# Substitutions in an antibody Fv against Ureaplasma UU088

The target was the nucleoid-associated protein UU088 from Ureaplasma.

Target sequence (residues cited without a prefix): MDFQKLAQELKKMQNTLSKKQKEFEEKVFDFDYKGYVLVKIKGDLNIEAIEIKTEIVDPEDKETLQDILRAAINEAISITCKERDAIMNATIPKGTGLF

Starting Fv (heavy chain H: and light chain L:, each numbered sequentially): VH: EVQLVESGGGLVQPGGSLRLSCAASGFTSEPLHAHWVRQAPGKGLEWVASIQVIIERQYYADSVKGRFTISADTSKNTAYLQMNSLRAEDTAVYYCARFKRPNKEDYWGQGTLVTVSS VL: DIQMTQSPSSLSASVGDRVTITCRASQSIDSKLAWYQQKPGKAPKLLIYSASNLASGVPSRFSGSRSGTDFTLTISSLQPEDFATYYCQQYKSKTTTFGQGTKVEIK

Predicted structure:
């Protein structure tokens, strides 16, 4: 194994991962939770906006609103993280034996 | 016009099962909660079960936990109450209901009679 | 577990009388209390929500009030159509509970 060539391959892969991660962090994703909540979330997991349909806003039942919002936000985060992980995994070469 | 129609009541032996249905129509927006409330002959109102249909969260009275299951089919605007291991004390009229407090309204069905007797 | 103690269990009154029914919660429920009217063979009908707010289409002779964990339904001048059974319901918790009911009968 040529250590100089391996070192260049590792640095190239690290630069590629860093670039792809930065590009992903700038993307904005829209998640529509069952038609009641829209979550706008960036790839860095910052939430840009939350829009709530009036039908689920009940002053007498704050617990239901809280439950729906928690589910919507957690789903948005989960899907965004899975998208990030898919991009990072696709960038790492399989079968190199070095990782 | 908003309507709630219960069905599935009848006579059943102890240990038996029944499935109640509550069909909803005439709502301008999809119902968020469904409730079952029962009333034994000559007795008061007893809450039985509720479901939040969006996140599918179920709630049960202690007297029915483990025996009854509430569910909903939003495509049919219908809520269900599966009643297993029925006992004589489950004999009641079963109402389905929707409670809308900031709208100053509630909606109730006509009730369906469940009789648990040998 | 939140218990609702309703009193009296029954009362007799004449048309025009002022009627008062009370419920006591076993713990704080804020103002998350409703009052229902039920006539024989009919489903319950909402009268009051949030302890004191009148439901749609309910006559102004009905009113509700709260003092701590004590809640009161008042009918200022009883009408013939008001002879019924009345229930309170707490909805602070999702495992809601009803009072045992108060039957208002004609004297």
């Amino acid at each position: 194994m040529d250590f100089q060539k391996l070192a260049q391959e590792l640095k190239k892969m690290q630069n590629t991962l860093s670039k792809k991660q930065k590009e992903f962090e700038e993307k904005v994703f829209d998640f529509d939770y069952k038609g009641y909540v829209l979550v706008k979330i960036k790839g860095d997991l910052n939430i840009e906006a939350i829009e709530i349909k009036t039908e689920i806003v009940d002053p007498e039942d704050k617990e239901t609103l809280q439950d729906i919002l928690r589910a919507a936000i957690n789903e948005a985060i989960s899907i965004t993280c899975k998208e990030r992980d898919a991009i990072m995994n696709a960038t790492i070469p399989k079968g190199t034996g070095l990782f | 016009e908003v309507q709630l129609v219960e069905s599935g009541g009848g006579l059943v032996q102890p240990g038996g099962s029944l499935r109640l249905s509550c069909a909803a129509s005439g709502f301008t927006s999809e119902p968020l909660h469904a409730h079952w409330v029962r009333q034994a002959p000559g007795k008061g109102l007893e809450w039985v079960a509720s479901i939040q249909v969006i996140i599918e969260r179920q709630y049960y009275a202690d007297s029915v936990k483990g025996r009854f299951t509430i569910s909903a089919d939003t495509s049919k605007n219908t809520a269900y109450l599966q009643m297993n291991s029925l006992r004589a004390e489950d004999t009641a009229v079963y109402y389905c209901a929707r409670f809308k407090r900031p709208n100053k309204e509630d909606y109730w069905g006509q009730g369906t009679l469940v009789t648990v007797s040998s | 577990d939140i218990q609702m103690t309703q009193s009296p269990s029954s009362l007799s009154a004449s048309v025009g009388d002022r009627v008062t029914i009370t419920c006591r919660a076993s713990q704080s429920i804020d103002s998350k209390l409703a009052w229902y009217q039920q006539k024989p063979g009919k489903a319950p009908k909402l009268l009051i929500y949030s302890a004191s707010n009148l439901a749609s289409g309910v006559p102004s002779r009905f009113s509700g009030s709260r003092s701590g964990t004590d809640f009161t339904l008042t009918i200022s001048s009883l009408q013939p159509e008001d002879f019924a059974t009345y229930y309170c319901q707490q909805y602070k918790s999702k495992t809601t509970t009803f009072g045992q009911g108060t039957k208002v009968e004609i004297k």

Every structure and change in binding reported here was predicted, not measured.

## Design 1: H:R57K

With H:R57K adopted, the target was predicted to be held more tightly. In CDR-H2, the arginine had formed a salt bridge with D67 but sat near the like-charged R70. Lysine bridged both E63 and D67 without that close approach, probably a better fit to the charges on this helix. This design became the incumbent.

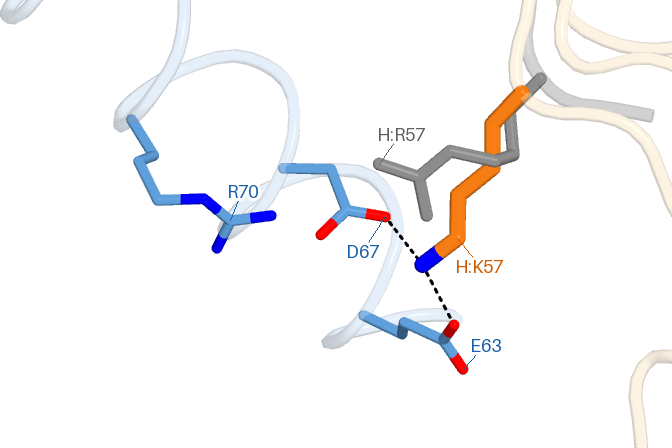
H:R57K beside E63, D67 and R70, with the old side chain gray, the new one orange and target residues blue. Only one of the repeated predictions is pictured each time, with dashes for its possible hydrogen bonds; the text counts only contacts that most of the models share.

## Design 2: H:P102F

When the binder took on H:P102F, its modelled engagement was roughly preserved. The CDR-H3 proline had only grazed D58, whereas phenylalanine lay against D58 and P59. H:K57 also came near R70, possibly offsetting the added packing. The incumbent stayed.

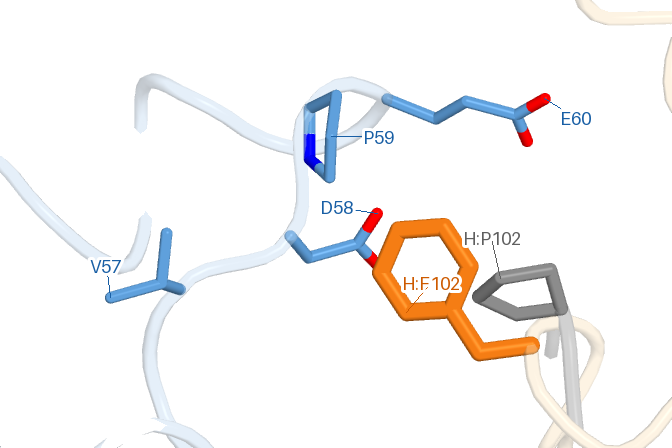
H:P102F with target residues V57, D58, P59 and E60.

## Design 3: H:I55V

After H:I55V, the binder showed a predicted gain in affinity over the incumbent. Isoleucine at this CDR-H2 position had touched Y33, D67 and I68, while valine, one carbon smaller, kept only the last two. It may have sat more comfortably against the helix, though the contacts alone did not explain the gain. The substitution was carried forward.

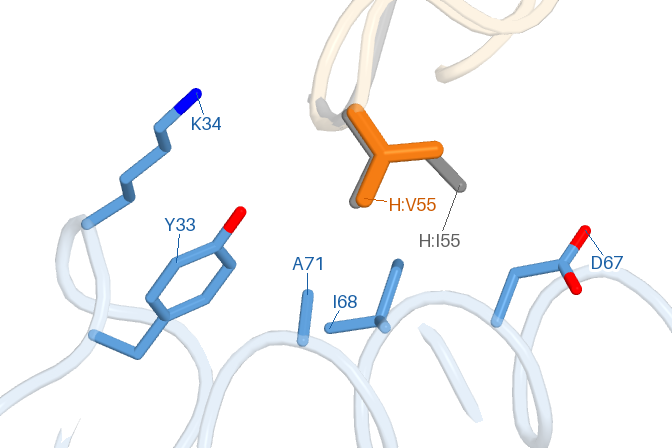
H:I55V with target residues Y33, K34, D67, I68 and A71.

## Design 4: H:I54Y and L:S50T

Computed against the incumbent, H:I54Y with L:S50T was strongly negative for binding. H:I54 in CDR-H2 had rested on Y36 and I68 and made a backbone hydrogen bond to K34, while L:S50 in CDR-L2 had hydrogen-bonded to E60. The variant could not be placed reliably on the target. Crowding by tyrosine was plausible, but neither substitution was tested alone. Both were dropped.

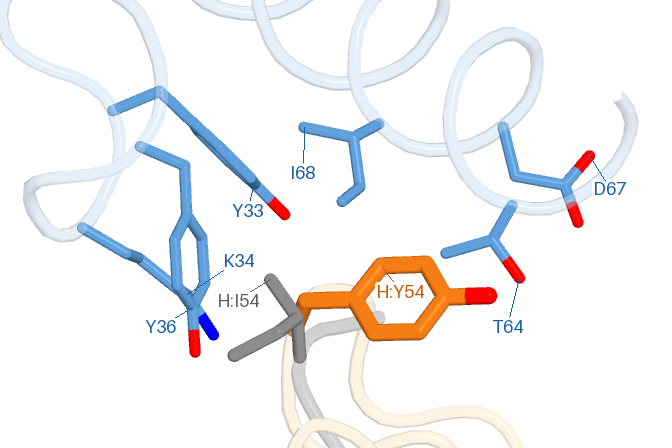
H:I54Y with target residues Y33, K34, Y36, T64, D67 and I68.

## Design 5: L:S50G

The predicted verdict on L:S50G was an equivalent binder. Glycine gave up the serine's hydrogen bond to E60 and made no lasting contact, suggesting that this bond contributed little. The incumbent kept its serine.

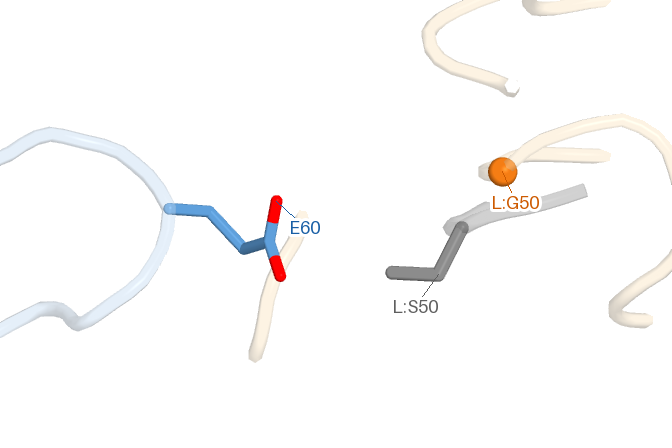
L:S50G with target residue E60.

## Design 6: H:Q52Y

With H:Q52Y in place, the target was expected to be held more weakly. The CDR-H2 glutamine had packed against T64, but tyrosine merely brushed D61 and T64, and the binder shifted. H:S29 and H:P31 reached Y36, and H:I54 gained a backbone hydrogen bond to Y33. However, H:L32 left Y36 and I56, and H:H33 lost its hydrogen bond to T64. The ring seemed too bulky for the original arrangement and was not kept.

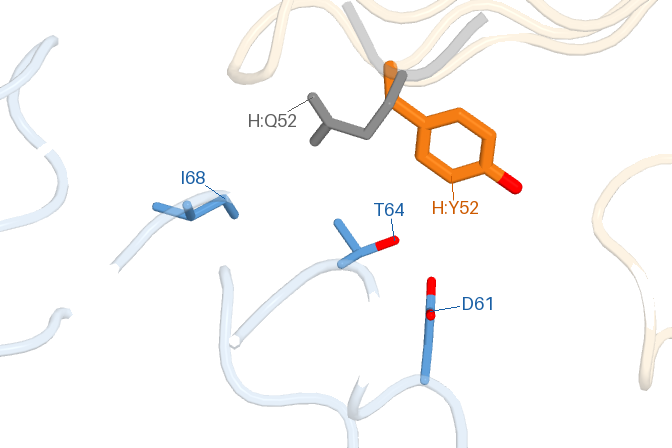
H:Q52Y with target residues D61, T64 and I68.

## Design 7: H:H33F and L:K32S

Once the binder took on H:H33F and L:K32S, its predicted engagement was enhanced. In CDR-H1, phenylalanine kept histidine's packing against T64 without the hydrogen bond. In CDR-L1, lysine had touched E60 and bonded to its backbone, whereas serine simply hydrogen-bonded to that residue.

Elsewhere, H:K104 gained a salt bridge with E60, L:Y91 settled against E60, and H:Y59 against E63. H:S29 lost a hydrogen bond to E55, and L:K94 lost its packing on E63 and its bond to T64. The benefit may have come from this wider rearrangement and could not be assigned to either substitution. Both entered the incumbent.

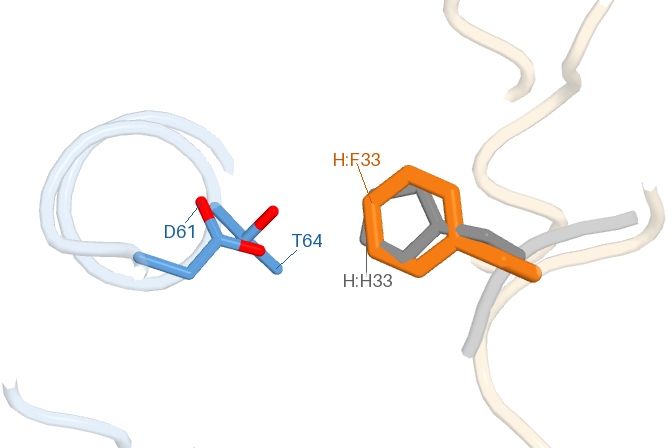
H:H33F with target residues D61 and T64.

## Design 8: H:I54V

After H:I54V, computed affinity was about level with the incumbent's. Valine retained the backbone hydrogen bond to K34 and the contacts with Y36 and I68, although H:F33 came away from T64. Either branched aliphatic residue appeared to suit this hydrophobic patch. Isoleucine stayed.

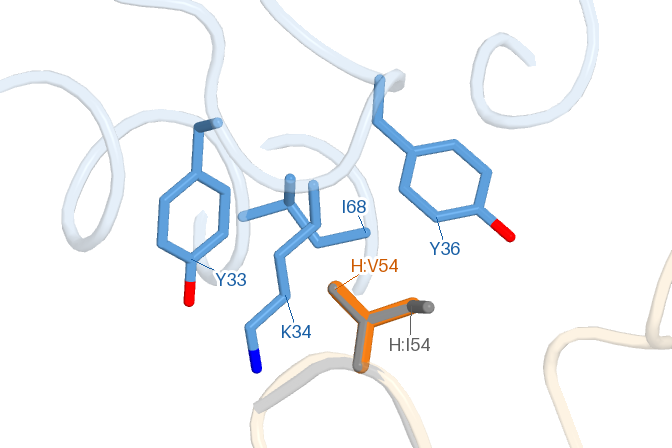
H:I54V with target residues Y33, K34, Y36 and I68.

## Design 9: H:D106E

Computed against the incumbent, H:D106E was flat for binding. Neither acid at this CDR-H3 position made a persistent target contact, so the extra length presumably had nothing to reach. It was not adopted.

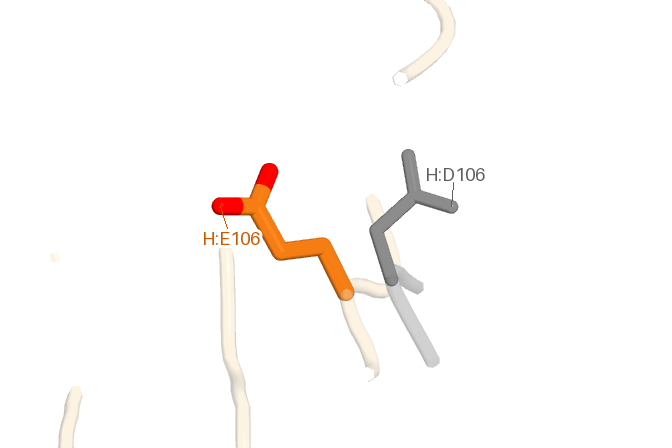
H:D106E, with no target residue close enough to draw.

## Design 10: H:F99S

The H:F99S variant was entered as a comparable binder in prediction. Neither side chain at this CDR-H3 site engaged the target steadily. H:P102 picked up a contact with D61 and L:K94 regained its hydrogen bond to T64, without evident benefit. The incumbent stood.

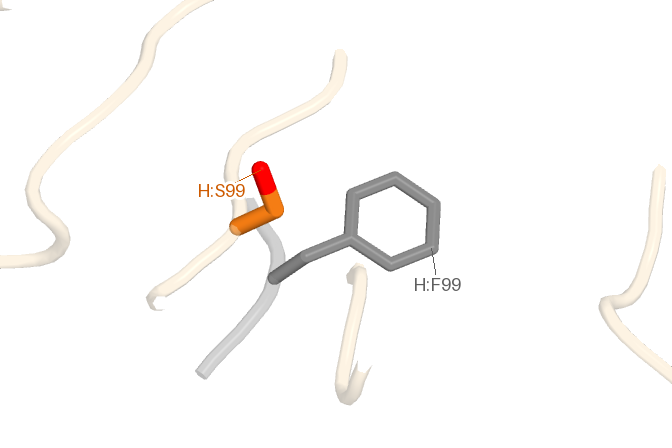
H:F99S, with no target residue near enough to show.

## Design 11: H:V55I and L:Y91D

With H:V55I and L:Y91D, the modelled hold on the target was weaker. Isoleucine restored the Y33 contact, reversing the favorable change of design 3. In CDR-L3, aspartate lost tyrosine's hydrogen bond and packing with E60, and brought negative charge toward an acidic loop. The packing of H:Y59 on E63 and the bond from L:S32 to E60 also went. Either substitution could have contributed, and neither was kept.

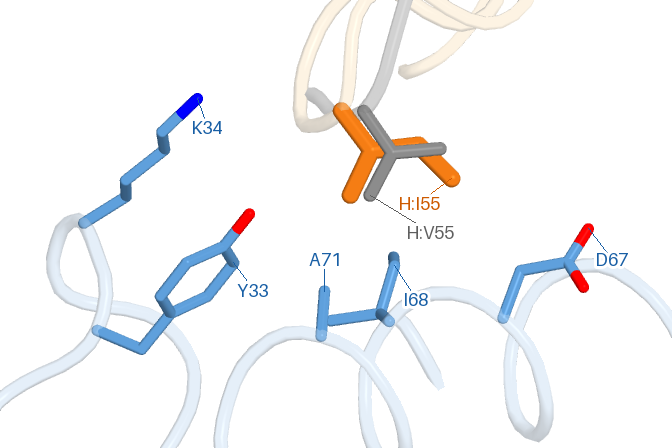
H:V55I with target residues Y33, K34, D67, I68 and A71.

## Design 12: L:Y91G

When the binder took on L:Y91G, its expected engagement was largely unchanged. E60 lost its contacts with the tyrosine, H:K104 and L:S32, but H:R101 in CDR-H3 gained packing and a salt bridge with D61. One attachment to the acidic loop may have compensated for another. The incumbent retained tyrosine.

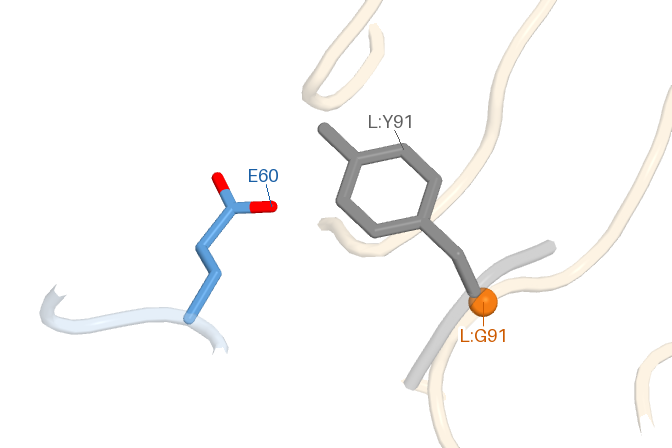
L:Y91G with target residue E60.

## Design 13: H:Y59G

After H:Y59G, the binder showed a large loss in predicted affinity. The CDR-H2 tyrosine had both lain against E63 and hydrogen-bonded to it, and glycine did neither. Although H:P102 reached D61, H:L32 left I56, and L:S32 and L:Y91 lost their bonds to E60. Such scattered losses suggested that tyrosine helped seat the whole Fv, or that glycine loosened the local backbone. The substitution was rejected.

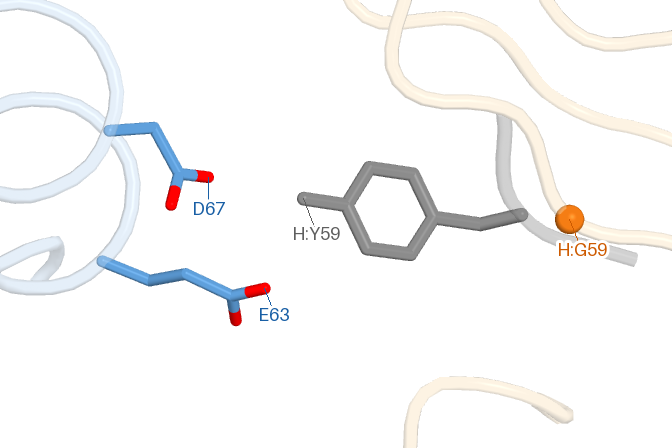
H:Y59G with target residues E63 and D67.

## Design 14: H:F33W and L:Y91T

Computed against the incumbent, H:F33W with L:Y91T came out heavily negative for binding. Tryptophan still touched T64, but threonine did not replace tyrosine's contacts with E60. Also lost were the packing of H:L32 on I56 and H:Y59 on E63, and the bridge from H:K104 to E60. Since glycine had been tolerated in place of L:Y91, the larger ring was a reasonable suspect, though it was not tested alone. The pair was discarded.

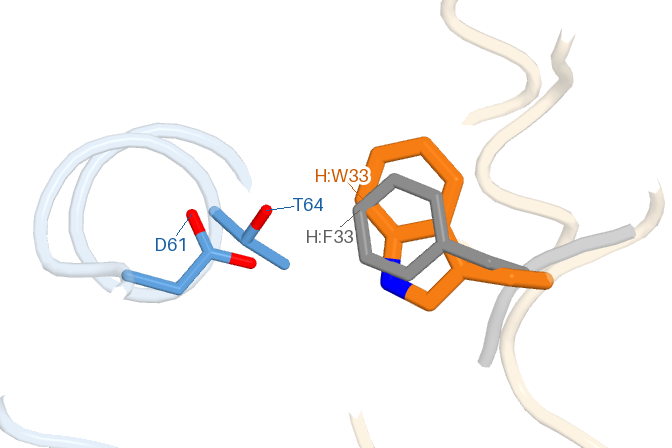
H:F33W with target residues D61 and T64.

## Design 15: H:K57E and L:S50Y

The predicted verdict on H:K57E with L:S50Y was a severely impaired binder. Glutamate exchanged lysine's bridges to E63 and D67 for one to R70 and sat near the like-charged D67. Tyrosine lost the serine's bond to E60. The binder moved, bringing H:V55 to A71 and H:R101 to D61 and the E55 backbone, while H:L32 left Y36 and I56 and H:F33 left T64. Charge reversal and added bulk were both possible causes. Neither substitution was kept.

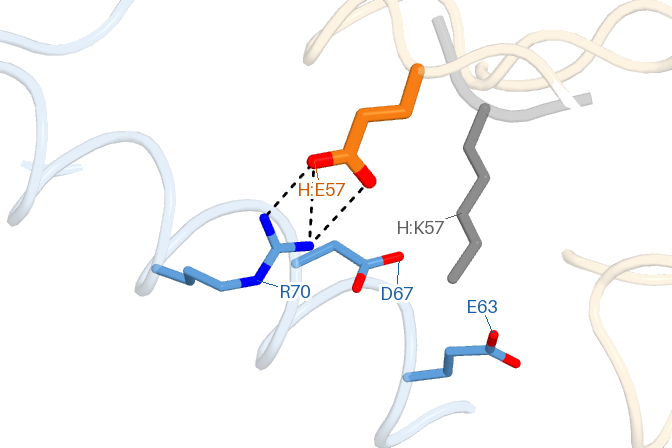
H:K57E with target residues E63, D67 and R70.

## Final design: H:H33F, H:I55V, H:R57K and L:K32S

Design 7 was the best overall. It was predicted to bind far better than the starting Fv, with moderate confidence in the modelled interface.

Final sequence: VH: EVQLVESGGGLVQPGGSLRLSCAASGFTSEPLFAHWVRQAPGKGLEWVASIQVIVEKQYYADSVKGRFTISADTSKNTAYLQMNSLRAEDTAVYYCARFKRPNKEDYWGQGTLVTVSS VL: DIQMTQSPSSLSASVGDRVTITCRASQSIDSSLAWYQQKPGKAPKLLIYSASNLASGVPSRFSGSRSGTDFTLTISSLQPEDFATYYCQQYKSKTTTFGQGTKVEIK

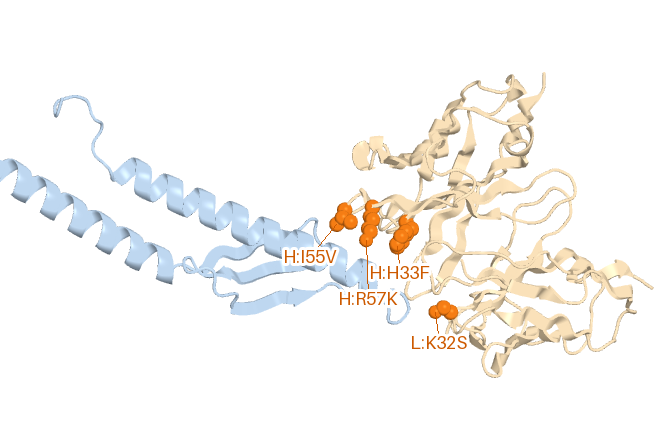
The final complex, with the target pale blue, the binder pale orange and side chains that differ from the start as orange spheres.

## What the predictions favored

CDR-H2 carried much of the interface. The predictions favored lysine at H:57 between E63 and D67, tyrosine at H:59 against E63, and compact aliphatic residues near I68: isoleucine or valine at H:54 and valine at H:55. H:L32 covered Y36 and I56, while H:Q52 and H:F33 met T64. That phenylalanine was shown to help only in company with L:S32.

The acidic loop bearing D58, E60 and D61 was met by the basic H:R101, H:K104 and L:K94, and by hydroxyls from L:S32, L:S50 and L:Y91. This side appeared more forgiving, since L:S50 or L:Y91 could each become glycine at little predicted cost.

The predictions argued against glycine at H:59 and tyrosine at H:52. On the less direct evidence of paired substitutions, they also discouraged tyrosine at H:54, tryptophan at H:33, larger residues at L:50, and acids at H:57 or L:91 facing this already acidic surface.